# Designing a nanobody against a DNA binding HTH domain-containing protein from Alphaproteobacteria

Target sequence: MDTSIPMNGGEGTLPMLNAAGEVTTLNAMEADMIRLAISKYNDQMTEVARCLGIGRSTLYRKVAEFGIESGR

Starting nanobody, numbered sequentially along the chain: QVQLVESGGGSVQAGGSLRLSCAASGSTSSIISLGWYRQAPGKQRELVAAIFDDGSTRYADFVKGRFTISRDNAKNTVYLQMNSLKPEDTAVYYCKAIVIAPDPGGGWDSYWGQGTQVTVSS

In silico complex, binder last:
């Protein structure tokens, strides 16, 4: 396993605290994790669903629920 | 590309009804979800209702059975029937389409309409 990649400044990091210094809600963390996965796998939704451990249809329902944008 | 044209917004008294329409055009065969979102002043845009290509639906908790989403597949049009409207339903309502490429490696896109104002007076 290569651990040379910076954990905090690179891919695969999410803030646990919001701008007010409070713990992020579970819904906000879930939305951020999905956004991160979509970015990491270049909008490849089959890979995103596989890596998140959910079905593709479930992924699209969550994308709709959280209003997540594509094309980033 | 997909284009979305909303209609049906306007002003009503509390307790009234409105029906929103969103007509999709362009490359519509790849649409897997059509839905409605709303944004009130000072608030984040939030899901209201969505309908998926398998016919299943998703409603936000605040809808509480007051709104019904439906789709006319022949017209690529989605409707939002809004009943028992409350002043807190005042917002700009946006239609959103989620599309995927037929090739799983081709990715996905989302498209928004321009929004339609709904104003509910007490």
């Amino acid at each position: 396993m290569d651990t040379s990649i910076p954990m905090n400044g690179g891919e695969g990091t999410l803030p646990m605290l919001n701008a007010a210094g409070e713990v992020t809600t579970l819904n906000a963390m879930e939305a951020d994790m999905i956004r991160l996965a979509i970015s990491k796998y270049n909008d490849q939704m089959t890979e995103v669903a596989r890596c998140l451990g959910i079905g593709r249809s479930t992924l699209y329902r969550k994308v709709a629920e959280f209003g997540i944008e594509s094309g980033r | 590309q997909v284009q979305l044209v909303e209609s049906g917004g306007g002003s009503v008294q509390a307790g009234g009804s409105l029906r929103l329409s969103c007509a999709a055009s362009g490359s519509t065969s790849s649409i897997i979800s059509l839905g409605w979102y709303r944004q009130a002043p000072g608030k984040q845009r939030e899901l209201v209702a969505a309908i998926f290509d398998d016919g299943s639906t998703r409603y936000a908790d605040f809808v509480k059975g007051r709104f019904t989403i439906s789709r006319d597949n022949a017209k690529n049009t989605v409707y939002l029937q809004m009943n028992s409207l409350k002043p807190e339903d005042t917002a700009v309502y946006y239609c959103k389409a989620i599309v995927i490429a037929p090739d799983p490696g081709g990715g996905w896109d989302s498209y928004w309409g321009q929004g339609t104002q709904v104003t509910v007076s007490s």

All structures and binding effects described here were inferred by computation, not observed in experiments.

## Round 1: F52->W + S56->H + D109->T

With F52->W + S56->H + D109->T, the target was predicted to be held more weakly than by the starting nanobody, which remained the template. In CDR2, F52 had rested against the target's R61 and A64, and S56 had hydrogen-bonded to that arginine. D109 in CDR3 had only grazed the target's S70. Two larger rings may have crowded R61, but the variant could not be placed reliably, so its contacts were unknown.

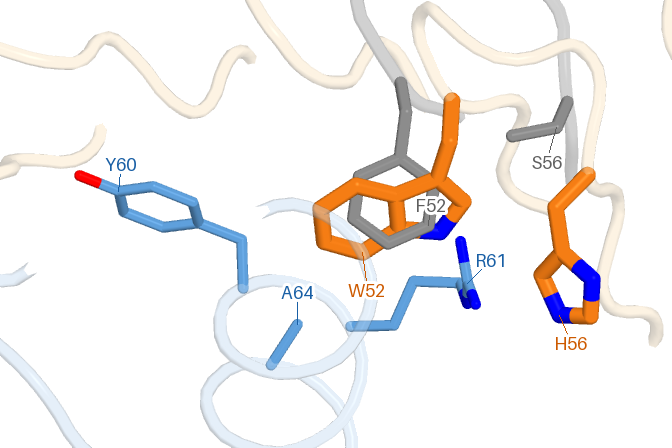
F52->W and S56->H are shown near the target's Y60, R61 and A64, with old side chains gray, new ones orange and target residues blue. The close-ups each come from a single predicted structure, whose polar contacts are dashed; the text counts only contacts that most of the models share.

## Round 2: F52->L + D54->E

Assessed for binding, the F52->L + D54->E variant was predicted to fall below the template. D54 in CDR2 had formed a salt bridge with the target's R61. Glutamate kept the charge but lengthened the side chain, while leucine removed the flat ring beside the same arginine. Either could have spoiled the fit, and no dependable structure emerged to separate them.

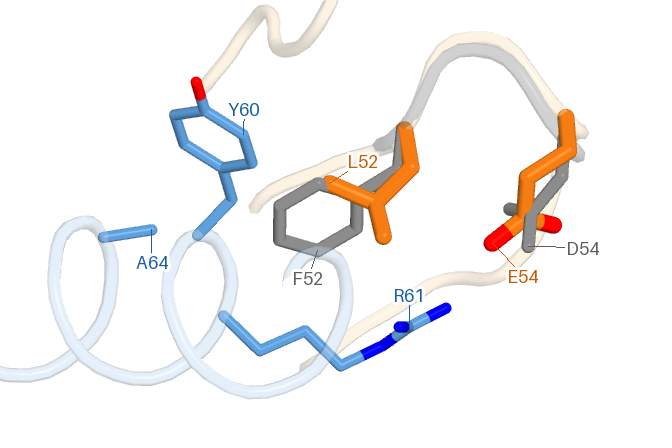
F52->L and D54->E are overlaid on the earlier pose, near the target's Y60, R61 and A64.

## Round 3: R58->Y + S110->R

The prediction for R58->Y + S110->R was a worse binder. Both original residues had met acidic target side chains: R58 in CDR2 formed a salt bridge with E65, and S110 in CDR3 hydrogen-bonded to E69. An arginine near a glutamate might seem attractive, but charge helps only when the geometry allows it. How this variant would sit remained uncertain.

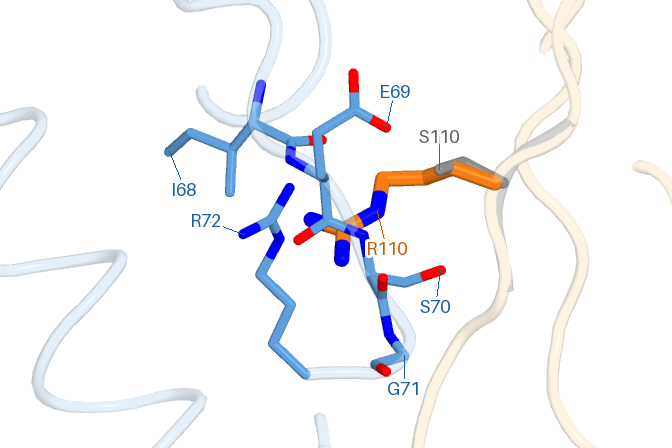
S110->R is overlaid on the earlier pose, beside target residues I68 through R72.

## Round 4: I32->L + F52->W + D54->G

I32->L + F52->W + D54->G weakened predicted binding. I32 in CDR1 had touched the target's Y60, and leucine offered similar hydrophobicity with different branching. The other mutations enlarged the ring and deleted the carboxylate beside the target's R61. With no trustworthy pose, the loss could not be assigned to any one of them.

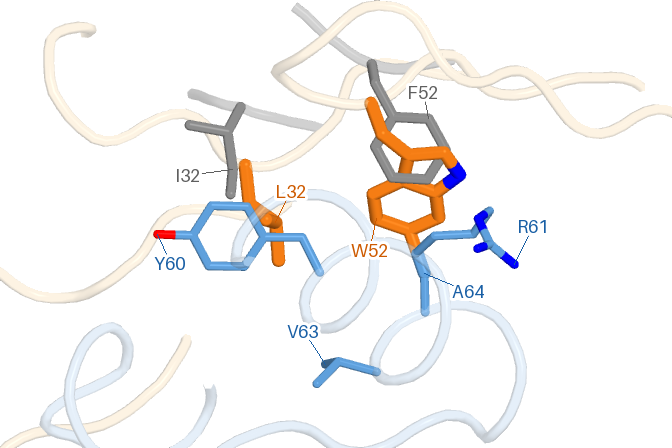
F52->W and I32->L are shown with the target's Y60, R61, V63 and A64.

## Round 5: D54->Y + I100->Y + G105->S

With D54->Y + I100->Y + G105->S, a looser hold on the target was expected. Besides giving up the D54 salt bridge, the variant changed CDR3 at I100, which had leaned on the target's Y60, and at G105, whose backbone had hydrogen-bonded to the target's Q44. Added bulk might have disturbed the loop, although the modelled arrangement was too uncertain to tell.

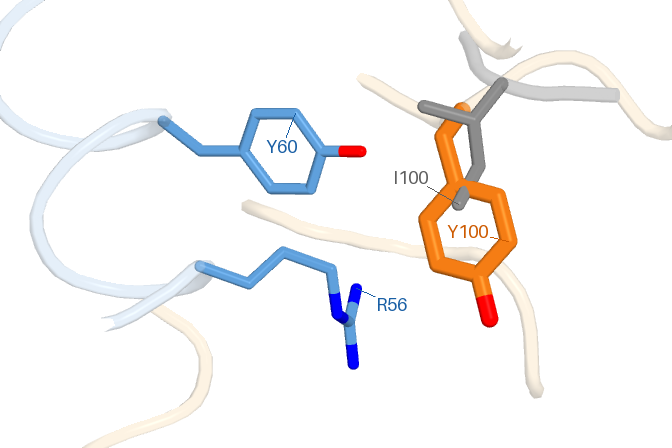
I100->Y is shown beside the target's R56 and Y60.

## Round 6: D54->N

The D54->N variant was predicted to bind less strongly than the template. Asparagine is nearly the size of aspartate and can still form hydrogen bonds, but it is neutral. Although the variant gave no reliable pose, this single mutation suggested that the charge facing the target's R61 mattered in the starting design.

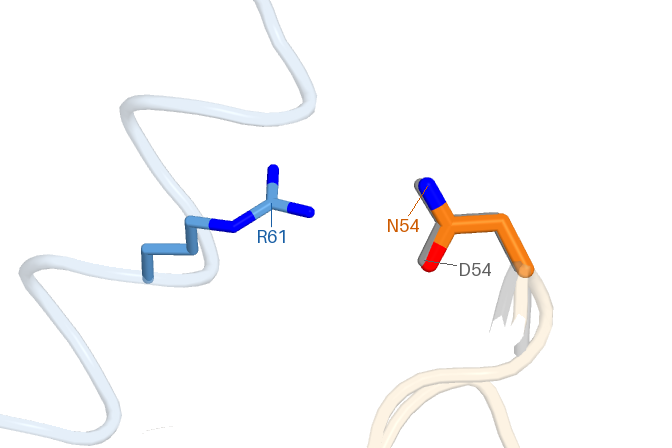
D54->N is overlaid on the earlier pose, next to the target's R61.

## Round 7: F52->M

F52->M came out as a probable loss of affinity. Methionine is hydrophobic but flexible, and lacks the broad face that phenylalanine had presented to the target's R61 and A64. Its placement was unresolved. A preference for a rigid ring of about phenylalanine's size would fit this result and the earlier leucine and tryptophan variants.

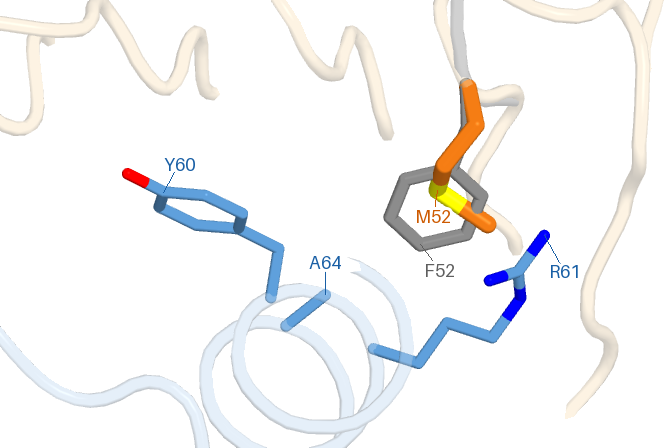
F52->M is overlaid on the earlier pose, near the target's Y60, R61 and A64.

## Round 8: D54->A

D54->A lowered the computed binding strength. Alanine could neither pair with the target's R61 nor hydrogen-bond through its side chain, and no clear binding mode was found. Charge alone might not be the whole explanation, since the glutamate variant had also fared worse, albeit with a second mutation.

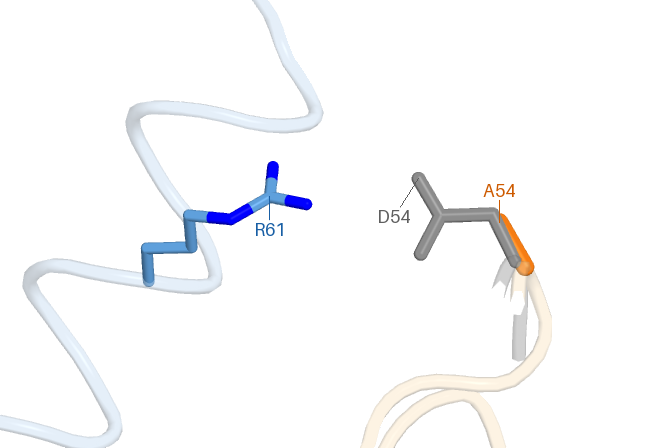
D54->A is overlaid on the earlier pose, next to the target's R61.

## Round 9: R58->Y + D109->K + S110->P

With R58->Y + D109->K + S110->P, the nanobody was expected to grip less tightly, so the starting design was still the template. Tyrosine again removed the charge facing the target's E65. Lysine reversed a charge in CDR3, and proline removed the hydroxyl available to the target's E69 while restricting the backbone. The complex was too poorly defined to single out a cause.

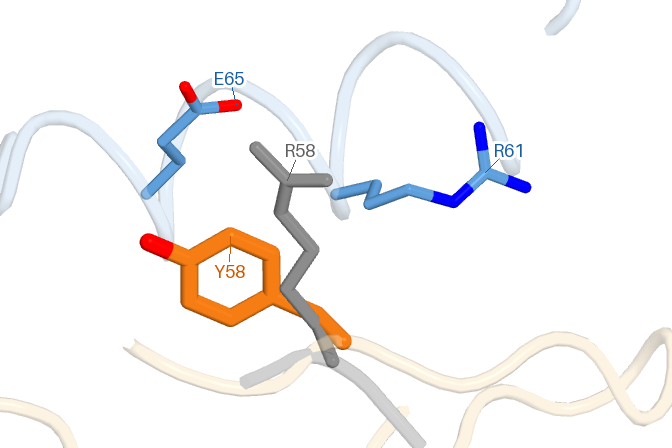
R58->Y is shown with the target's R61 and E65.

## Round 10: I32->T + R58->L

The I32->T + R58->L variant was predicted to bind far more strongly and became the template. T32, smaller and more polar than isoleucine, still touched the target's Y60. L58 replaced the salt bridge with packing against the target's E65, and W108 in CDR3 gained contact with Y60.

The E65 salt bridge was therefore dispensable in this combination. Exposed charge pairs compete with water, and leucine may have fitted the glutamate's hydrocarbon stem well. Neither mutation was tested alone, so the credit belonged to the pair.

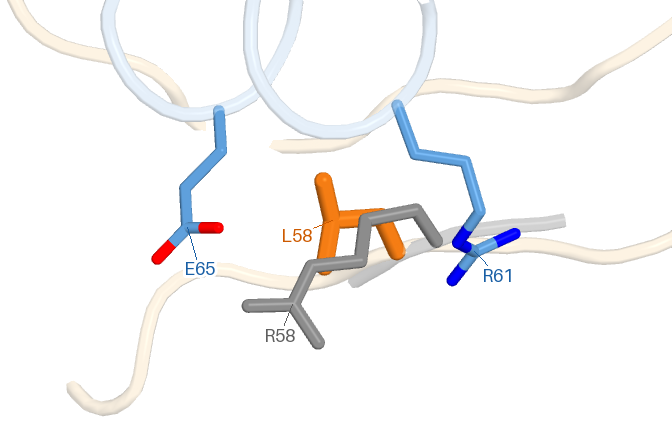
R58->L is shown with the target's R61 and E65.

## Round 11: F52->D + W108->N

The forecast for F52->D + W108->N was a much worse binder. W108 had been the most widely connected residue, touching the target's I38, D43, M45, Y60, V63, I68, E69 and S70, and hydrogen-bonding to D43. Asparagine could hardly cover that surface, and aspartate removed the ring at binder position 52. Losing both aromatic groups plausibly explained the result, though no credible pose was available.

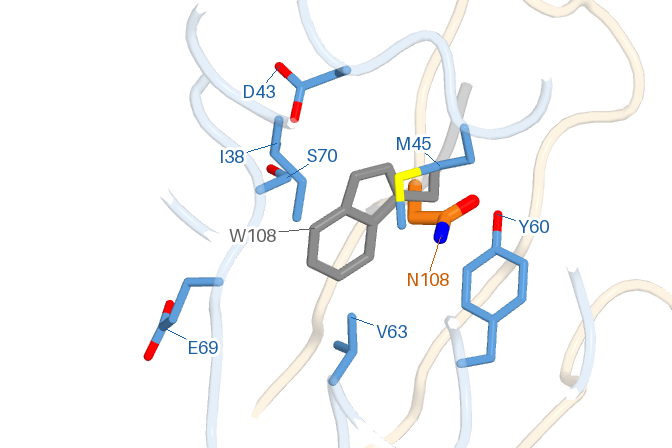
W108->N is overlaid on the earlier pose, among target residues including I38, D43, M45, Y60 and V63.

## Round 12: F52->E + D103->E + G106->T

F52->E + D103->E + G106->T sharply weakened predicted binding and left the pose undetermined. Glutamate put a charge where the ring had met the target's R61 and A64. In CDR3, D103 had lacked any lasting contact, whereas G106 had shared a backbone hydrogen bond with the target's M45. Branched threonine may have been unable to adopt that glycine's conformation.

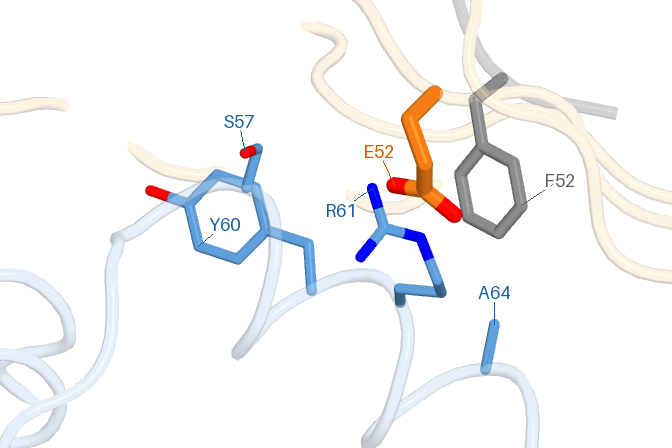
F52->E is shown with the target's S57, Y60, R61 and A64.

## Round 13: A101->L

With A101->L, the target was predicted to be held more tightly, and the mutation entered the template. A101 in CDR3 had made no consistent contact, but leucine reached the target's R72, whose long side chain offers nonpolar surface. The backbone of the binder's G105 also gained hydrogen bonds to the target's M45 and T46. The gain thus seemed to combine new packing with a better-seated loop.

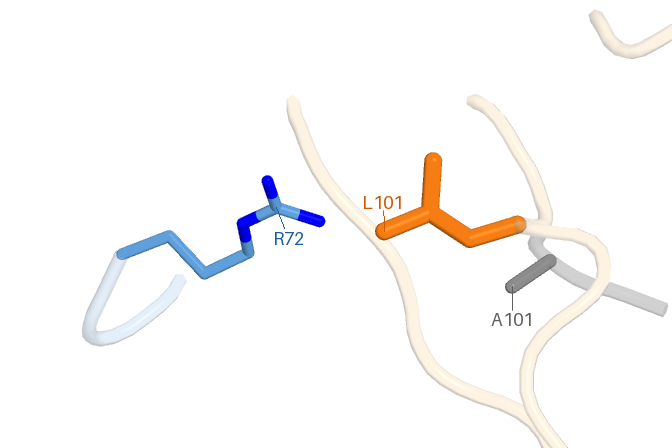
A101->L is shown beside the target's R72.

## Round 14: P104->D + D109->Y

The P104->D + D109->Y variant bound less strongly than the template in the prediction. P104 had made no stable contact, and aspartate merely brushed the target's Q44. Y109 kept contact with the target's R72 but lost the hydrogen bond D109 now made to the target's S70.

The binder's G106 gained a hydrogen bond to R72, but I98, L101 and G105 lost contacts with the target's Y60, R72 and M45, respectively. Removing the proline's rigidity or the aspartate's polar pairing may have shifted CDR3.

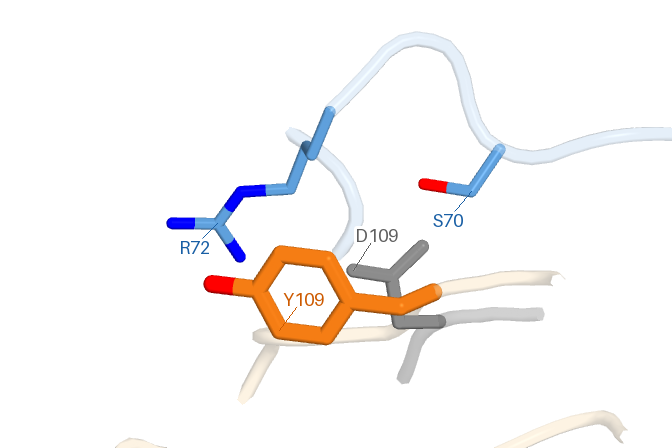
D109->Y is shown with the target's S70 and R72.

## Round 15: I100->P

I100->P was judged a probably worse binder. Proline still touched the target's Y60, so the differences lay elsewhere. The binder's L47, D54 and L101 gained contacts with the target's E65, R61 and R56, respectively. However, T32 left the target's Y60, and hydrogen bonds were lost from the T57 backbone to R61 and from K96 to the target's I68 backbone. The trade appeared unfavorable.

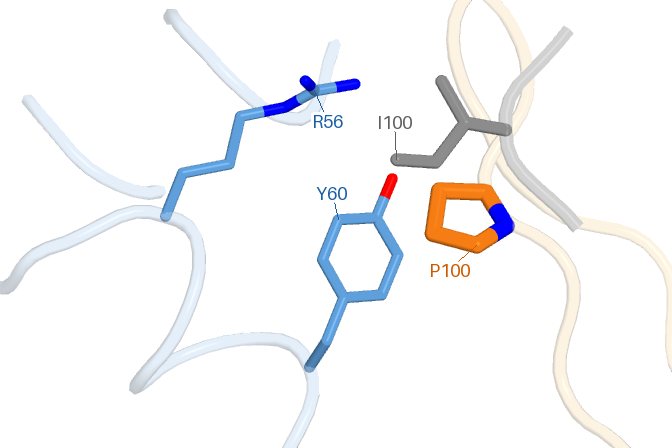
I100->P is shown beside the target's R56 and Y60.

## Round 16: A50->L

A50->L greatly reduced predicted affinity. A50 in CDR2 had scarcely reached the target's A64, whereas leucine pressed against it. The binder's I98 exchanged the target's Y60 for V63, and G106 gained a hydrogen bond to Y60, but the T57 and K96 hydrogen bonds were again lost. Leucine probably acted as a wedge, displacing a helix that needed to lie close.

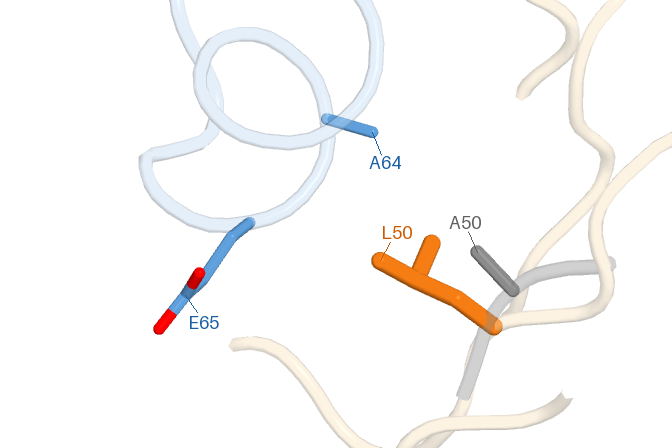
A50->L is shown with the target's A64 and E65.

## Round 17: S30->N + I100->P + G107->S

With S30->N + I100->P + G107->S, tighter binding was predicted, and all three joined the template. Position 30 in CDR1 made no lasting contact before or after, and P100 retained contact with the target's Y60. G107 had only skimmed the target's D43 and Q44, whereas serine hydrogen-bonded to the D43 backbone. The binder's I98 gained the target's V63 and S110 bonded to the target's S70 backbone, while W108 lost the target's I68.

Since I100->P alone had been unfavorable, its companions apparently offset or changed its effect. S107 was a plausible contributor, but it was not tested separately.

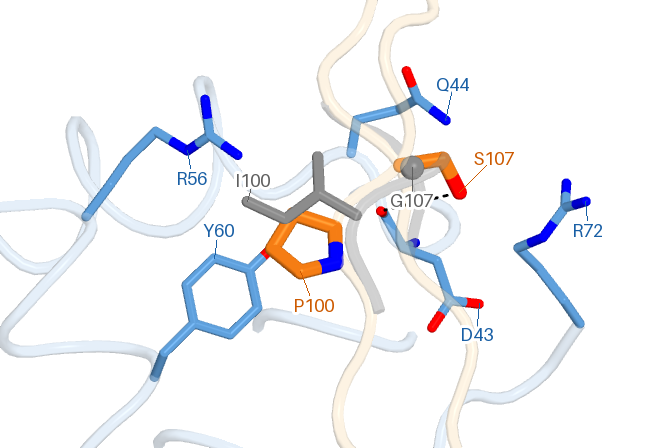
G107->S and I100->P are shown with the target's D43, Q44, R56, Y60 and R72.

## Round 18: G105->A

The G105->A variant was predicted to bind about as strongly as the template and was not kept. In this template, G105 only lightly touched the target's Q44, M45 and T46. Alanine nestled against Q44, and its backbone hydrogen-bonded to T46. The contacts did not explain why these additions brought no gain.

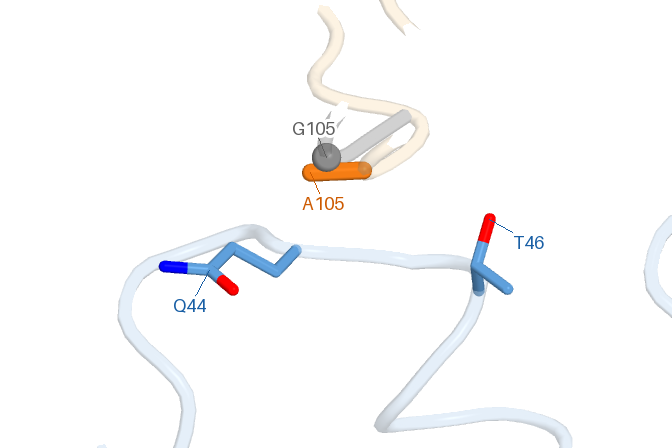
G105->A is shown with the target's Q44 and T46.

## The resulting design and the target's preferences

The best design came from round 17 and carried S30->N + I32->T + R58->L + I100->P + A101->L + G107->S. It was predicted to bind far better than the start, with moderate confidence in the modelled interface.

Final sequence: QVQLVESGGGSVQAGGSLRLSCAASGSTSNITSLGWYRQAPGKQRELVAAIFDDGSTLYADFVKGRFTISRDNAKNTVYLQMNSLKPEDTAVYYCKAIVPLPDPGGSWDSYWGQGTQVTVSS

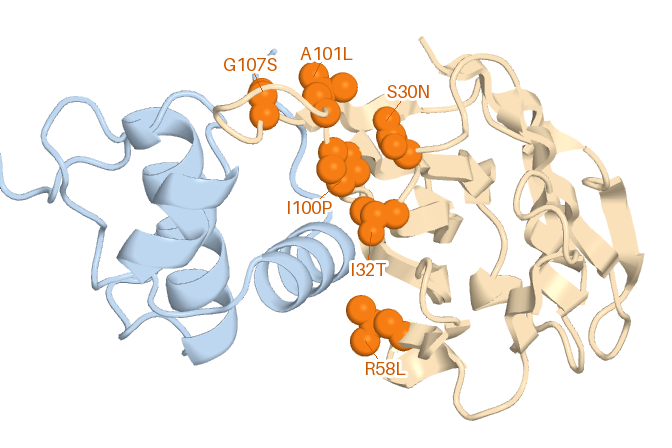
The whole final complex is shown with the target pale blue, the binder pale orange and side chains that differ from the start as orange spheres.

Against the target's helix from Y60 to E65, the predictions favored phenylalanine at binder position 52 and a small residue at 50. T32, I98 and P100 surrounded the target's Y60, while L58 lay against E65, and the gain from T32 and L58 was seen only together. S56 and the T57 backbone hydrogen-bonded to the target's R61. Aspartate was preferred at 54 in the starting design, although its salt bridge was not among the final contacts.

Against the target's loops, the predictions favored keeping the large aromatic W108, adding hydrophobic reach at 101 toward the target's R72, and retaining D109, which finally formed a salt bridge with that arginine. Small residues at 105 to 107 accompanied hydrogen bonding to the target's D43 to T46 stretch. The binder's Y37, K96 and S110 bonded to the target's backbone, and W112 to the target's E69.

The predictions argued against bulk at binder position 50, replacing F52, neutralizing D54 and introducing P100 alone. Variants that shrank W108 or enlarged G106 also fared much worse, though both lost F52 too. New contacts were not enough when established ones were lost in exchange.